# Mutating a minibinder against an archaeal Lrp/AsnC family transcriptional regulator

Target, possibly one domain of the regulator: MILYQCRIEVLPDLVKTVFSELEKVEGVSRVEKMIVEVSYQNPNIDYFVELKTTDENKLQSSIKAVKEIGGVALIEPLLHIHIDRLPCRGDGKKCIKSLCPHYTAYDTCDLKIKVQ

Starting minibinder, 81 residues: GSYSESFKRLLKKIAAGEVDEGQLSADDIIDVLTAIKKVKASKSKDPEAQLVLKAGEKLKELFKKAGNPYAAEALEKVLNR

Computed backbone of the complex, before any changes:
């Protein structure tokens, strides 16, 4: 599972159009108005967009689809992580094993954590 | 502040050093990472924003000590941006 979060800038007159097109993008899981530092010279509205996919190729296709929506003026990546790599707790429970760079071919951990 | 009371309690425990790395789920880590990015984008200075940043720094150090390089690096990247 891959989680991707970004900020998009949307032209004010095209907000409804952008939201309609975002509904068609595979993997979009959350869209929220985003509070950012106020800029007097930038009338665009900021939105937080979250994508969840299982495949990096599908992710890149969905990011491209968002970039190409008429009314999206900018996309800024905020977070790009593999959720499956987060759960190492240092005690060997819920070890992701071969997905971890410290896990060996001999079913041991280079960090000397006893894998359960 | 739009954070749930349970999330605020978690942030307070992390900031106080009262959490072991093994007590955190992947969802907890994602929620902290997301909160840091939102605080940085808004440039808020309110107490909840400061709590988020303090918890993030403590969590980064916790994962460095525990030898969790992926989570520690993710926290480092969001805290320095």

The target site centres on strands bearing hydrophobic Leu3, Phe48, Leu78, Leu79 and Ile81 alongside polar Gln5, Arg30 and Glu32. Loops add Met34 to Glu37, as well as Leu86, Pro87 and Arg89. The binder meets this surface mainly through helix 2.

All structures and binding effects here are computed, and none has been tested experimentally. Below, residues belong to the binder unless marked as the target's.

## p.Ile30Leu, p.Pro69Leu, p.Ala71Asp

Ile30 in helix 2 rests against target Leu3, Ile83 and Leu86. In helix 4, Pro69 meets target His102 and Ala71 grazes target Leu86. If these mutations were made, binding would probably be severely compromised. The variant cannot be placed reliably; a reshaped side chain or a new charge may fit the hydrophobic patch poorly.

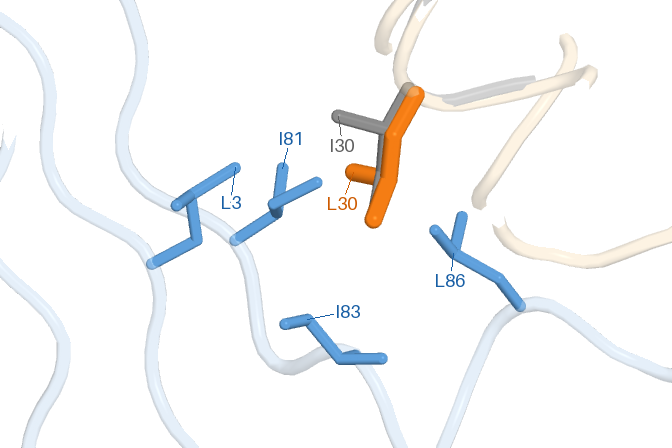
p.Ile30Leu overlaid on the starting pose, with the old side chain gray, the new one orange, and target Leu3, Ile81, Ile83 and Leu86 blue. Here and below, any dashes link polar atoms that lie close in one sampled model; a bond that most other predictions lack is treated as absent in the text.

## p.Glu21Tyr, p.Ile30Thr, p.Lys43Arg

Ile30 changes along with two loop residues: Glu21 touches target Arg89, and Lys43 forms a salt bridge with target Glu37. The short version: likely much worse binding. No dependable complex emerges, perhaps because threonine brings a hydroxyl into nonpolar surroundings.

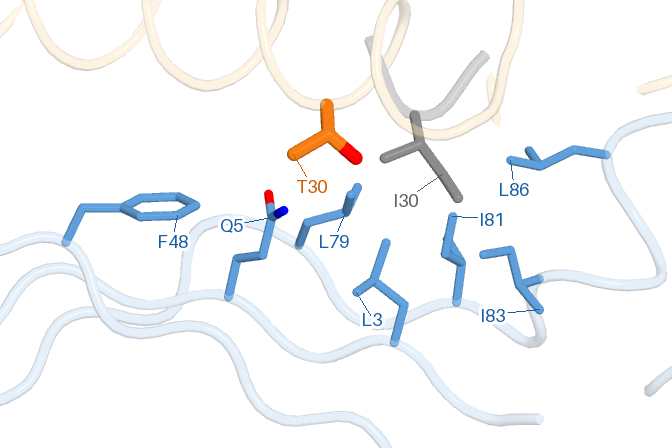
p.Ile30Thr with target Leu3, Ile83 and Leu86.

## p.Thr34Val, p.Ala66Ser, p.Val78Ala

Thr34 in helix 2 hydrogen-bonds to target Gln5 and touches target Phe48; Ala66 and Val78 only brush target Gly90 and Leu79, respectively. Against the best design so far, this is predicted to be a far poorer binder. Its placement is uncertain, but valine lacks threonine's hydrogen-bonding hydroxyl, a plausible cost.

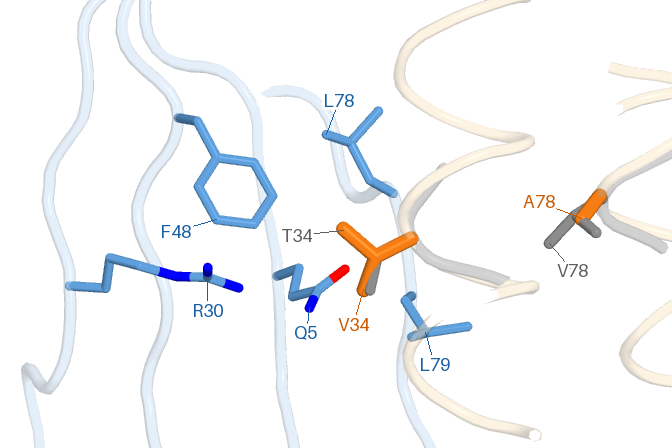
p.Thr34Val and p.Val78Ala overlaid on the starting pose, with target Gln5, Phe48 and Leu79.

## p.Glu21His, p.Leu24Phe, p.Leu33Phe

Glu21 and, marginally, Leu24 contact target Arg89, while Leu33 in helix 2 leans on target Leu79. With these mutations, binding would probably suffer greatly. The new contacts are unresolved; the rigid rings may not fit where the leucines do.

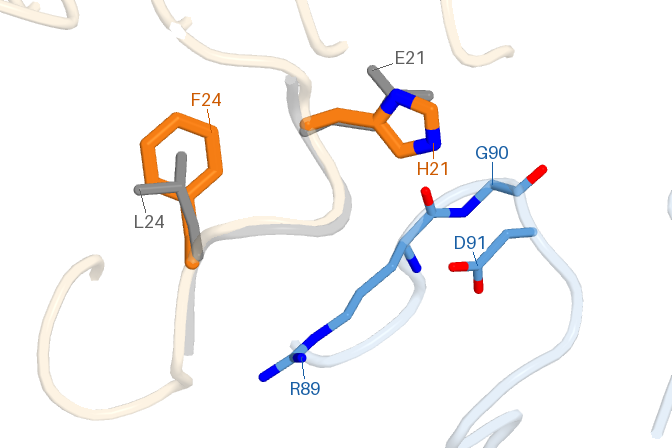
p.Glu21His and p.Leu24Phe overlaid on the starting pose, with target Arg89, Gly90 and Asp91.

## p.Ile30Val, p.Lys38Arg, p.Tyr70Lys

Ile30 covers its hydrophobic patch, and Lys38 pairs with target Glu32 beside target Phe48 and Arg30. Tyr70 in helix 4 lies against target Arg85 and Leu86 and hydrogen-bonds to the target His82 backbone. In short: likely much worse binding. No clear arrangement is found, possibly reflecting reduced packing or a positive charge near target Arg85.

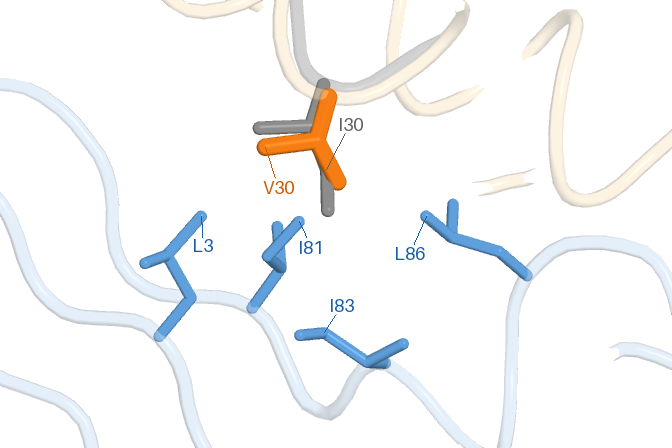
p.Ile30Val with target Leu3, Ile81, Ile83 and Leu86.

## p.Glu21Gln, p.Ala26His, p.Thr34Tyr

Glu21 meets target Arg89, Ala26 in helix 2 meets target Leu86, and Thr34 bonds to target Gln5. Against the best design so far, the prediction is a far poorer binder. The geometry is uncertain, though two bulky rings could hold helix 2 off the surface.

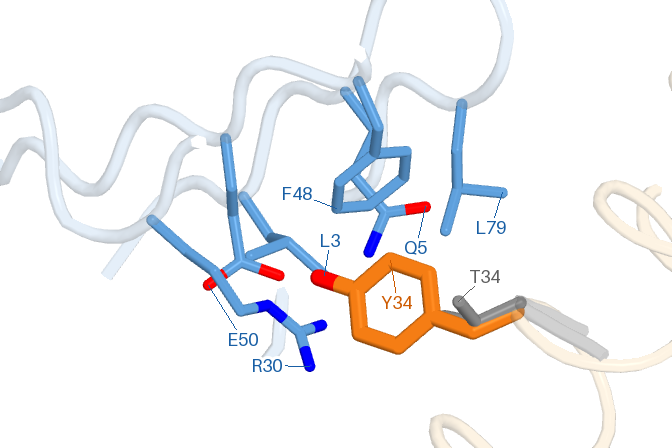
p.Thr34Tyr overlaid on the starting pose, with target Gln5, Arg30 and Phe48.

## p.Ile30Thr, p.Gly67Ile, p.Tyr70Ile

Ile30 and Tyr70 both touch target Leu86, and loop residue Gly67 skims target Leu111. If all three were replaced, binding would probably be badly compromised. No trustworthy placement results. Polarity at position 30 or strain from replacing a flexible glycine may contribute.

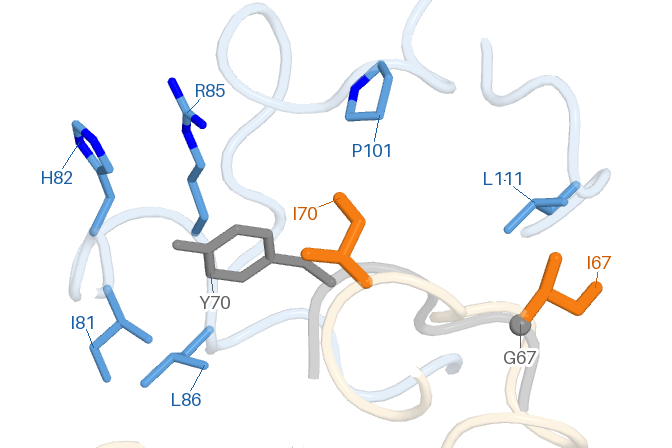
p.Tyr70Ile and p.Gly67Ile overlaid on the starting pose, with target His82, Arg85, Leu86 and Leu111.

## p.Thr34Asn, p.Lys37Phe, p.Ala41Val

Along helix 2, Thr34 bonds to target Gln5, Lys37 lies on target Leu78, and Ala41 shares a backbone hydrogen bond with target Glu37. The short version: likely far worse binding. The interface is undefined; enlarging three residues on one helical face may crowd it.

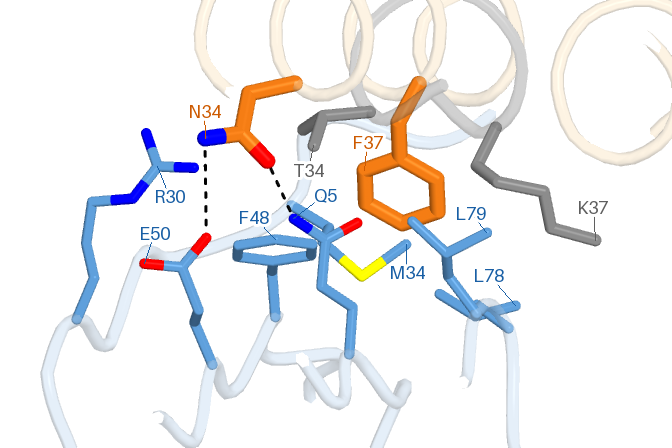
p.Thr34Asn and p.Lys37Phe with target Gln5, Phe48 and Leu78.

## p.Thr34Val, p.Ser42Glu, p.Tyr70His

Thr34 and Tyr70 hydrogen-bond to target Gln5 and His82, respectively, and Ser42 in helix 2 touches target Ile35. Against the best design so far, these mutations are predicted to leave a much poorer binder. Without a reliable complex, contacts cannot single out a cause.

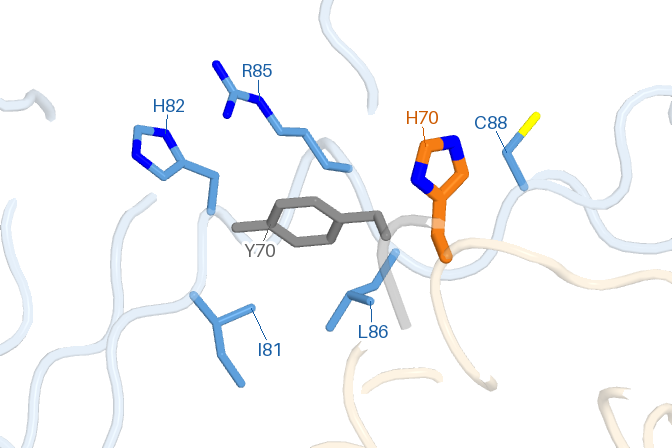
p.Tyr70His with target His82, Arg85 and Leu86.

## p.Thr34Gln, p.Ser42Val, p.Pro69Ser

Thr34 contacts target Gln5 and Phe48, Ser42 target Ile35, and Pro69 target His102. Were these mutations made, binding would probably drop sharply. The variant has no settled position; glutamine, although polar, may be too long to stand in for threonine.

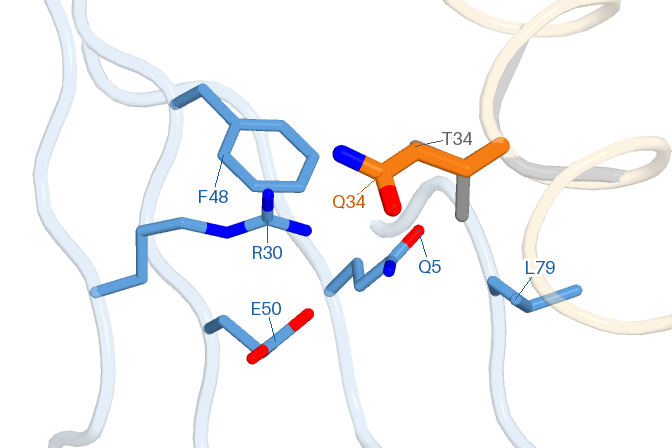
p.Thr34Gln overlaid on the starting pose, with target Gln5, Arg30 and Phe48.

## p.Glu21Asp, p.Leu33Gly, p.Tyr70Glu

Glu21 touches target Arg89, Leu33 covers target Leu79, and Tyr70 lies against target Arg85 and Leu86. In brief: likely much worse binding. New contacts cannot be assigned, but glycine removes a hydrophobic side chain and may destabilize helix 2.

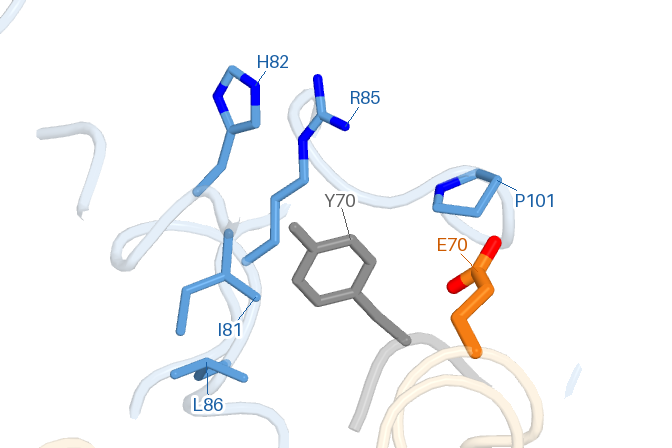
p.Tyr70Glu overlaid on the starting pose, with target His82, Arg85 and Leu86.

## p.Gly22Asp, p.Gln23Phe, p.Thr34Val

The backbone of loop residue Gly22 bonds to target Arg89, Gln23 has no lasting target partner, and Thr34 bonds to target Gln5. Against the best design so far, still the starting sequence, a poorer binder is predicted. Placement is again unreliable; a stiffer loop or the missing hydroxyl could be responsible.

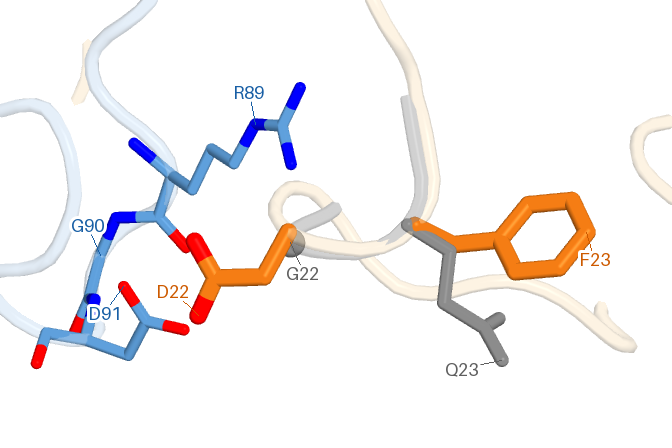
p.Gly22Asp and p.Gln23Phe overlaid on the starting pose, with target Arg89, Gly90 and Asp91.

## p.Thr34Tyr, p.Ser42Val, p.Val78Ile

Thr34 sits against target Gln5 and Phe48, Ser42 meets target Ile35, and Val78 in helix 4 grazes target Leu79. If these were mutated, binding would probably be greatly weakened. No convincing complex forms in the prediction, and tyrosine may be too large for position 34.

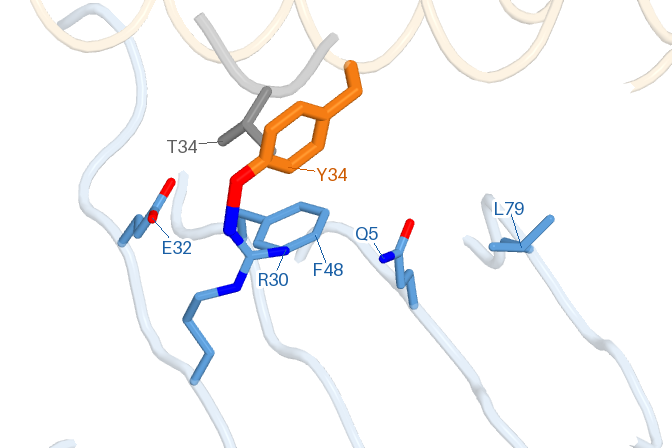
p.Thr34Tyr with target Gln5, Arg30 and Phe48.

## p.Lys37Ile, p.Asp46Asn, p.Tyr70His

Lys37 lies on target Leu78, and loop residue Asp46 makes no persistent target contact. Tyr70 engages target His82, Arg85 and Leu86. The short version: likely much better binding. All three mutations are carried forward.

Ile37 touches both target Phe48 and Leu78, while neither Asn46 nor His70 holds a steady contact. The binder shifts: Ile30 gains target Met1 and loses target Leu86, Thr34 bonds to target Arg30, Asn68 bonds to the target His82 backbone, and Lys38 leaves target Phe48. Replacing a charge with an aliphatic side chain on this hydrophobic surface plausibly explains the gain, although no variant isolates it.

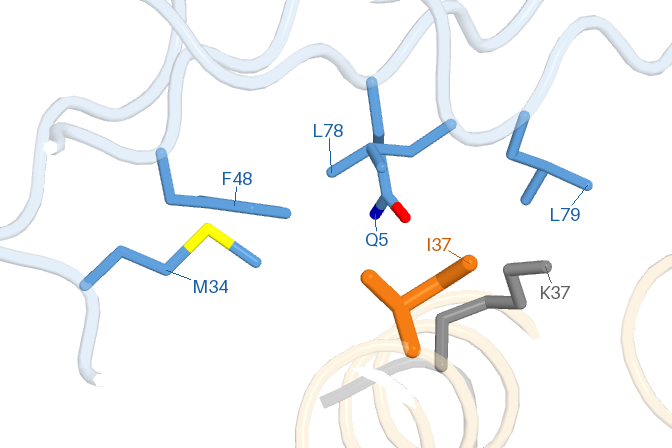
p.Lys37Ile with target Phe48, Leu78 and Leu79.

## p.Ala41Val, p.Ala71Val, p.Arg81Leu

In the new best design, Ala41 and the terminal Arg81 hydrogen-bond to the backbones of target Glu37 and Leu78, respectively, and Ala71 touches target Ile81. Against that design, this is predicted to be a far poorer binder.

Val41 meets target Arg7, Met34 and Leu78, Leu81 touches target Leu78, and Val71 disengages. Both hydrogen bonds disappear as the binder moves, along with Thr34's bond to target Arg30. The added packing apparently cannot compensate.

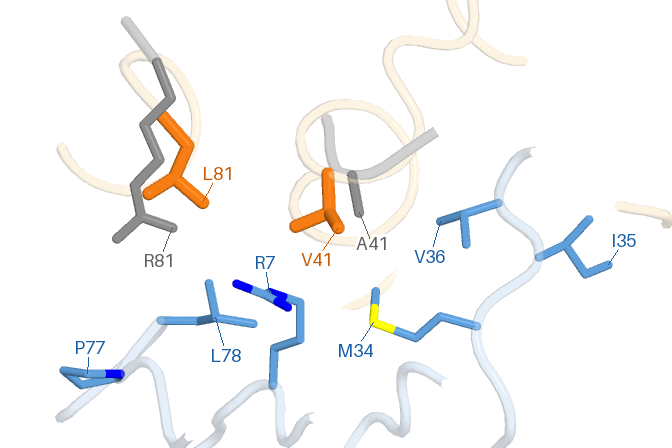
p.Ala41Val and p.Arg81Leu with target Arg7, Met34 and Leu78.

## p.Ala41His, p.Ala66Glu, p.Asn68Glu

Ala41 and Asn68 bond to the backbones of target Glu37 and His82, respectively; Ala66 in helix 3 touches target Leu86. If these mutations were made, binding would probably be compromised.

His41 reaches target Met34 and Val36 and bonds to target Asp46, Glu66 loses contact, and Glu68 meets target Pro87. In the shifted complex, Arg81 gains a salt bridge to target Glu76, but Lys43 loses its own to target Glu37. Giving up both backbone bonds may outweigh the gains.

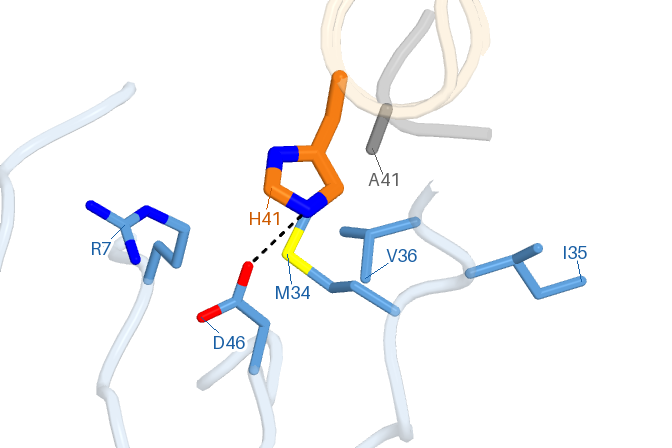
p.Ala41His with target Met34, Val36 and Asp46.

## p.Val39Ile, p.Phe63Met, p.His70Tyr

Phe63 in helix 3 rests on target Ile81 and Leu86, whereas Val39 in helix 2 and His70 lack stable target contacts. Against the best design so far, these mutations are predicted to give a better binder, and all are kept.

Met63 touches target Pro87, and Ile39 remains unengaged. The restored Tyr70 contacts target Ile81, Arg85 and Leu86 and takes over the target His82 backbone bond from Asn68. As the binder resettles, Ala26 and Ile30 regain target Leu86 and Ile29 reaches target Pro87, while Ile30 leaves target Met1 and Thr34 releases target Arg30. Fuller packing around the target loop may explain the improvement, but the credit cannot be divided.

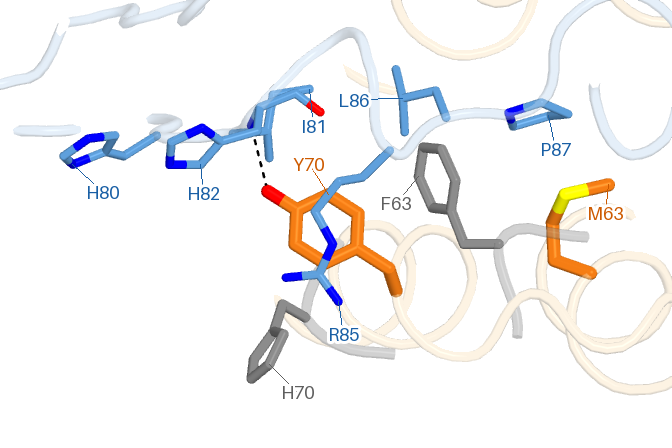
p.His70Tyr and p.Phe63Met with target Ile81, His82, Arg85, Leu86 and Pro87.

## p.Ser25Pro, p.Ser42Asp, p.Ala71Gly

Ser42 touches target Ile35. Loop residue Ser25 brushes target Pro87 and Arg89, and Ala71 skims target Leu86 and Pro87. The short version: likely worse binding.

Asp42 keeps target Ile35, Pro25 disengages, and Gly71 still grazes target Leu86. The binder moves, giving Asn68 a bond to the target Leu86 backbone, but Ala41 loses its backbone bond and both Ile29 and Met63 leave target Pro87. The cost thus seems to arise at unmutated positions.

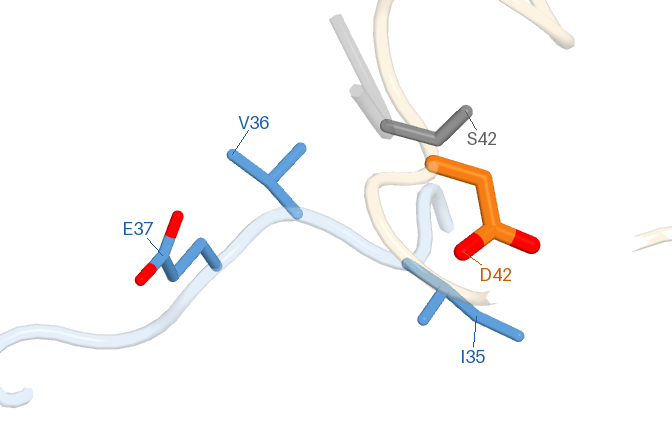
p.Ser42Asp with target Ile35, Val36 and Glu37.

## p.Glu21Asn, p.Ser25Trp, p.Lys43Arg

Glu21 now has no regular target partner, Ser25 lightly touches target Pro87 and Arg89, and Lys43 pairs with target Glu37. Against the best design so far, binding is predicted to be about unchanged, and the variant is not kept.

Arg43 preserves the salt bridge, Asn21 grazes target Pro87, and Trp25 spreads over target Arg89, Ile96, Cys100 and Pro101. The contacts do not explain why this extra packing brings no gain.

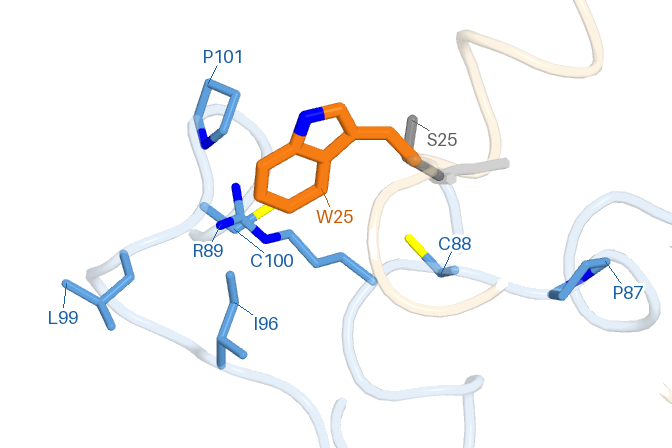
p.Ser25Trp with target Arg89, Ile96, Cys100 and Pro101.

## The resulting design

The best design overall carries p.Lys37Ile, p.Val39Ile, p.Asp46Asn and p.Phe63Met, with position 70 back to tyrosine. It is predicted to bind far better than the start, through a confidently modelled interface.

Final sequence: GSYSESFKRLLKKIAAGEVDEGQLSADDIIDVLTAIIKIKASKSKNPEAQLVLKAGEKLKELMKKAGNPYAAEALEKVLNR

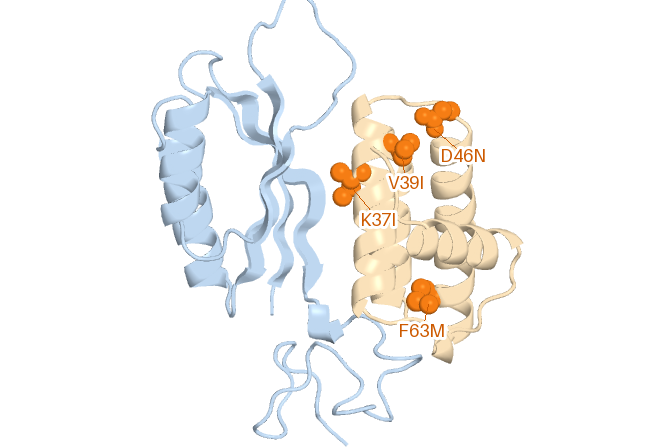
The final complex, with the target pale blue, the binder pale orange and side chains that differ from the start as orange spheres.

## What this target wants from a binder

The predictions favor an aliphatic face on helix 2: Ala26 and Ile29 at target Leu86 and Pro87, Ile30 at target Leu3, Ile83 and Leu86, Leu33 at target Leu79, and Ile37 at target Leu78 and Leu79. Flexible, nonpolar Met63 and aromatic Tyr70 extend this surface. Tyr70 also bonds to the target His82 backbone, although histidine is tolerated there in one combination.

Polar contacts appear to hold that face in position. Small, hydroxyl-bearing Thr34 bonds to target Gln5, Ser42 sits on target Ile35, and Ala41 and Asn68 bond to the backbones of target Glu37 and Arg85. Positive residues at 38, 43 and 81 pair with target Glu32, Glu37 and Glu76, respectively.

Because mutations always come in groups, advice on single positions is an inference. Every variant replacing Ile30, Leu33, Thr34 or Ser42, or enlarging Ala41, is predicted to bind worse. The predictions therefore favor keeping these residues and avoiding bulk that adds packing at the expense of backbone hydrogen bonds.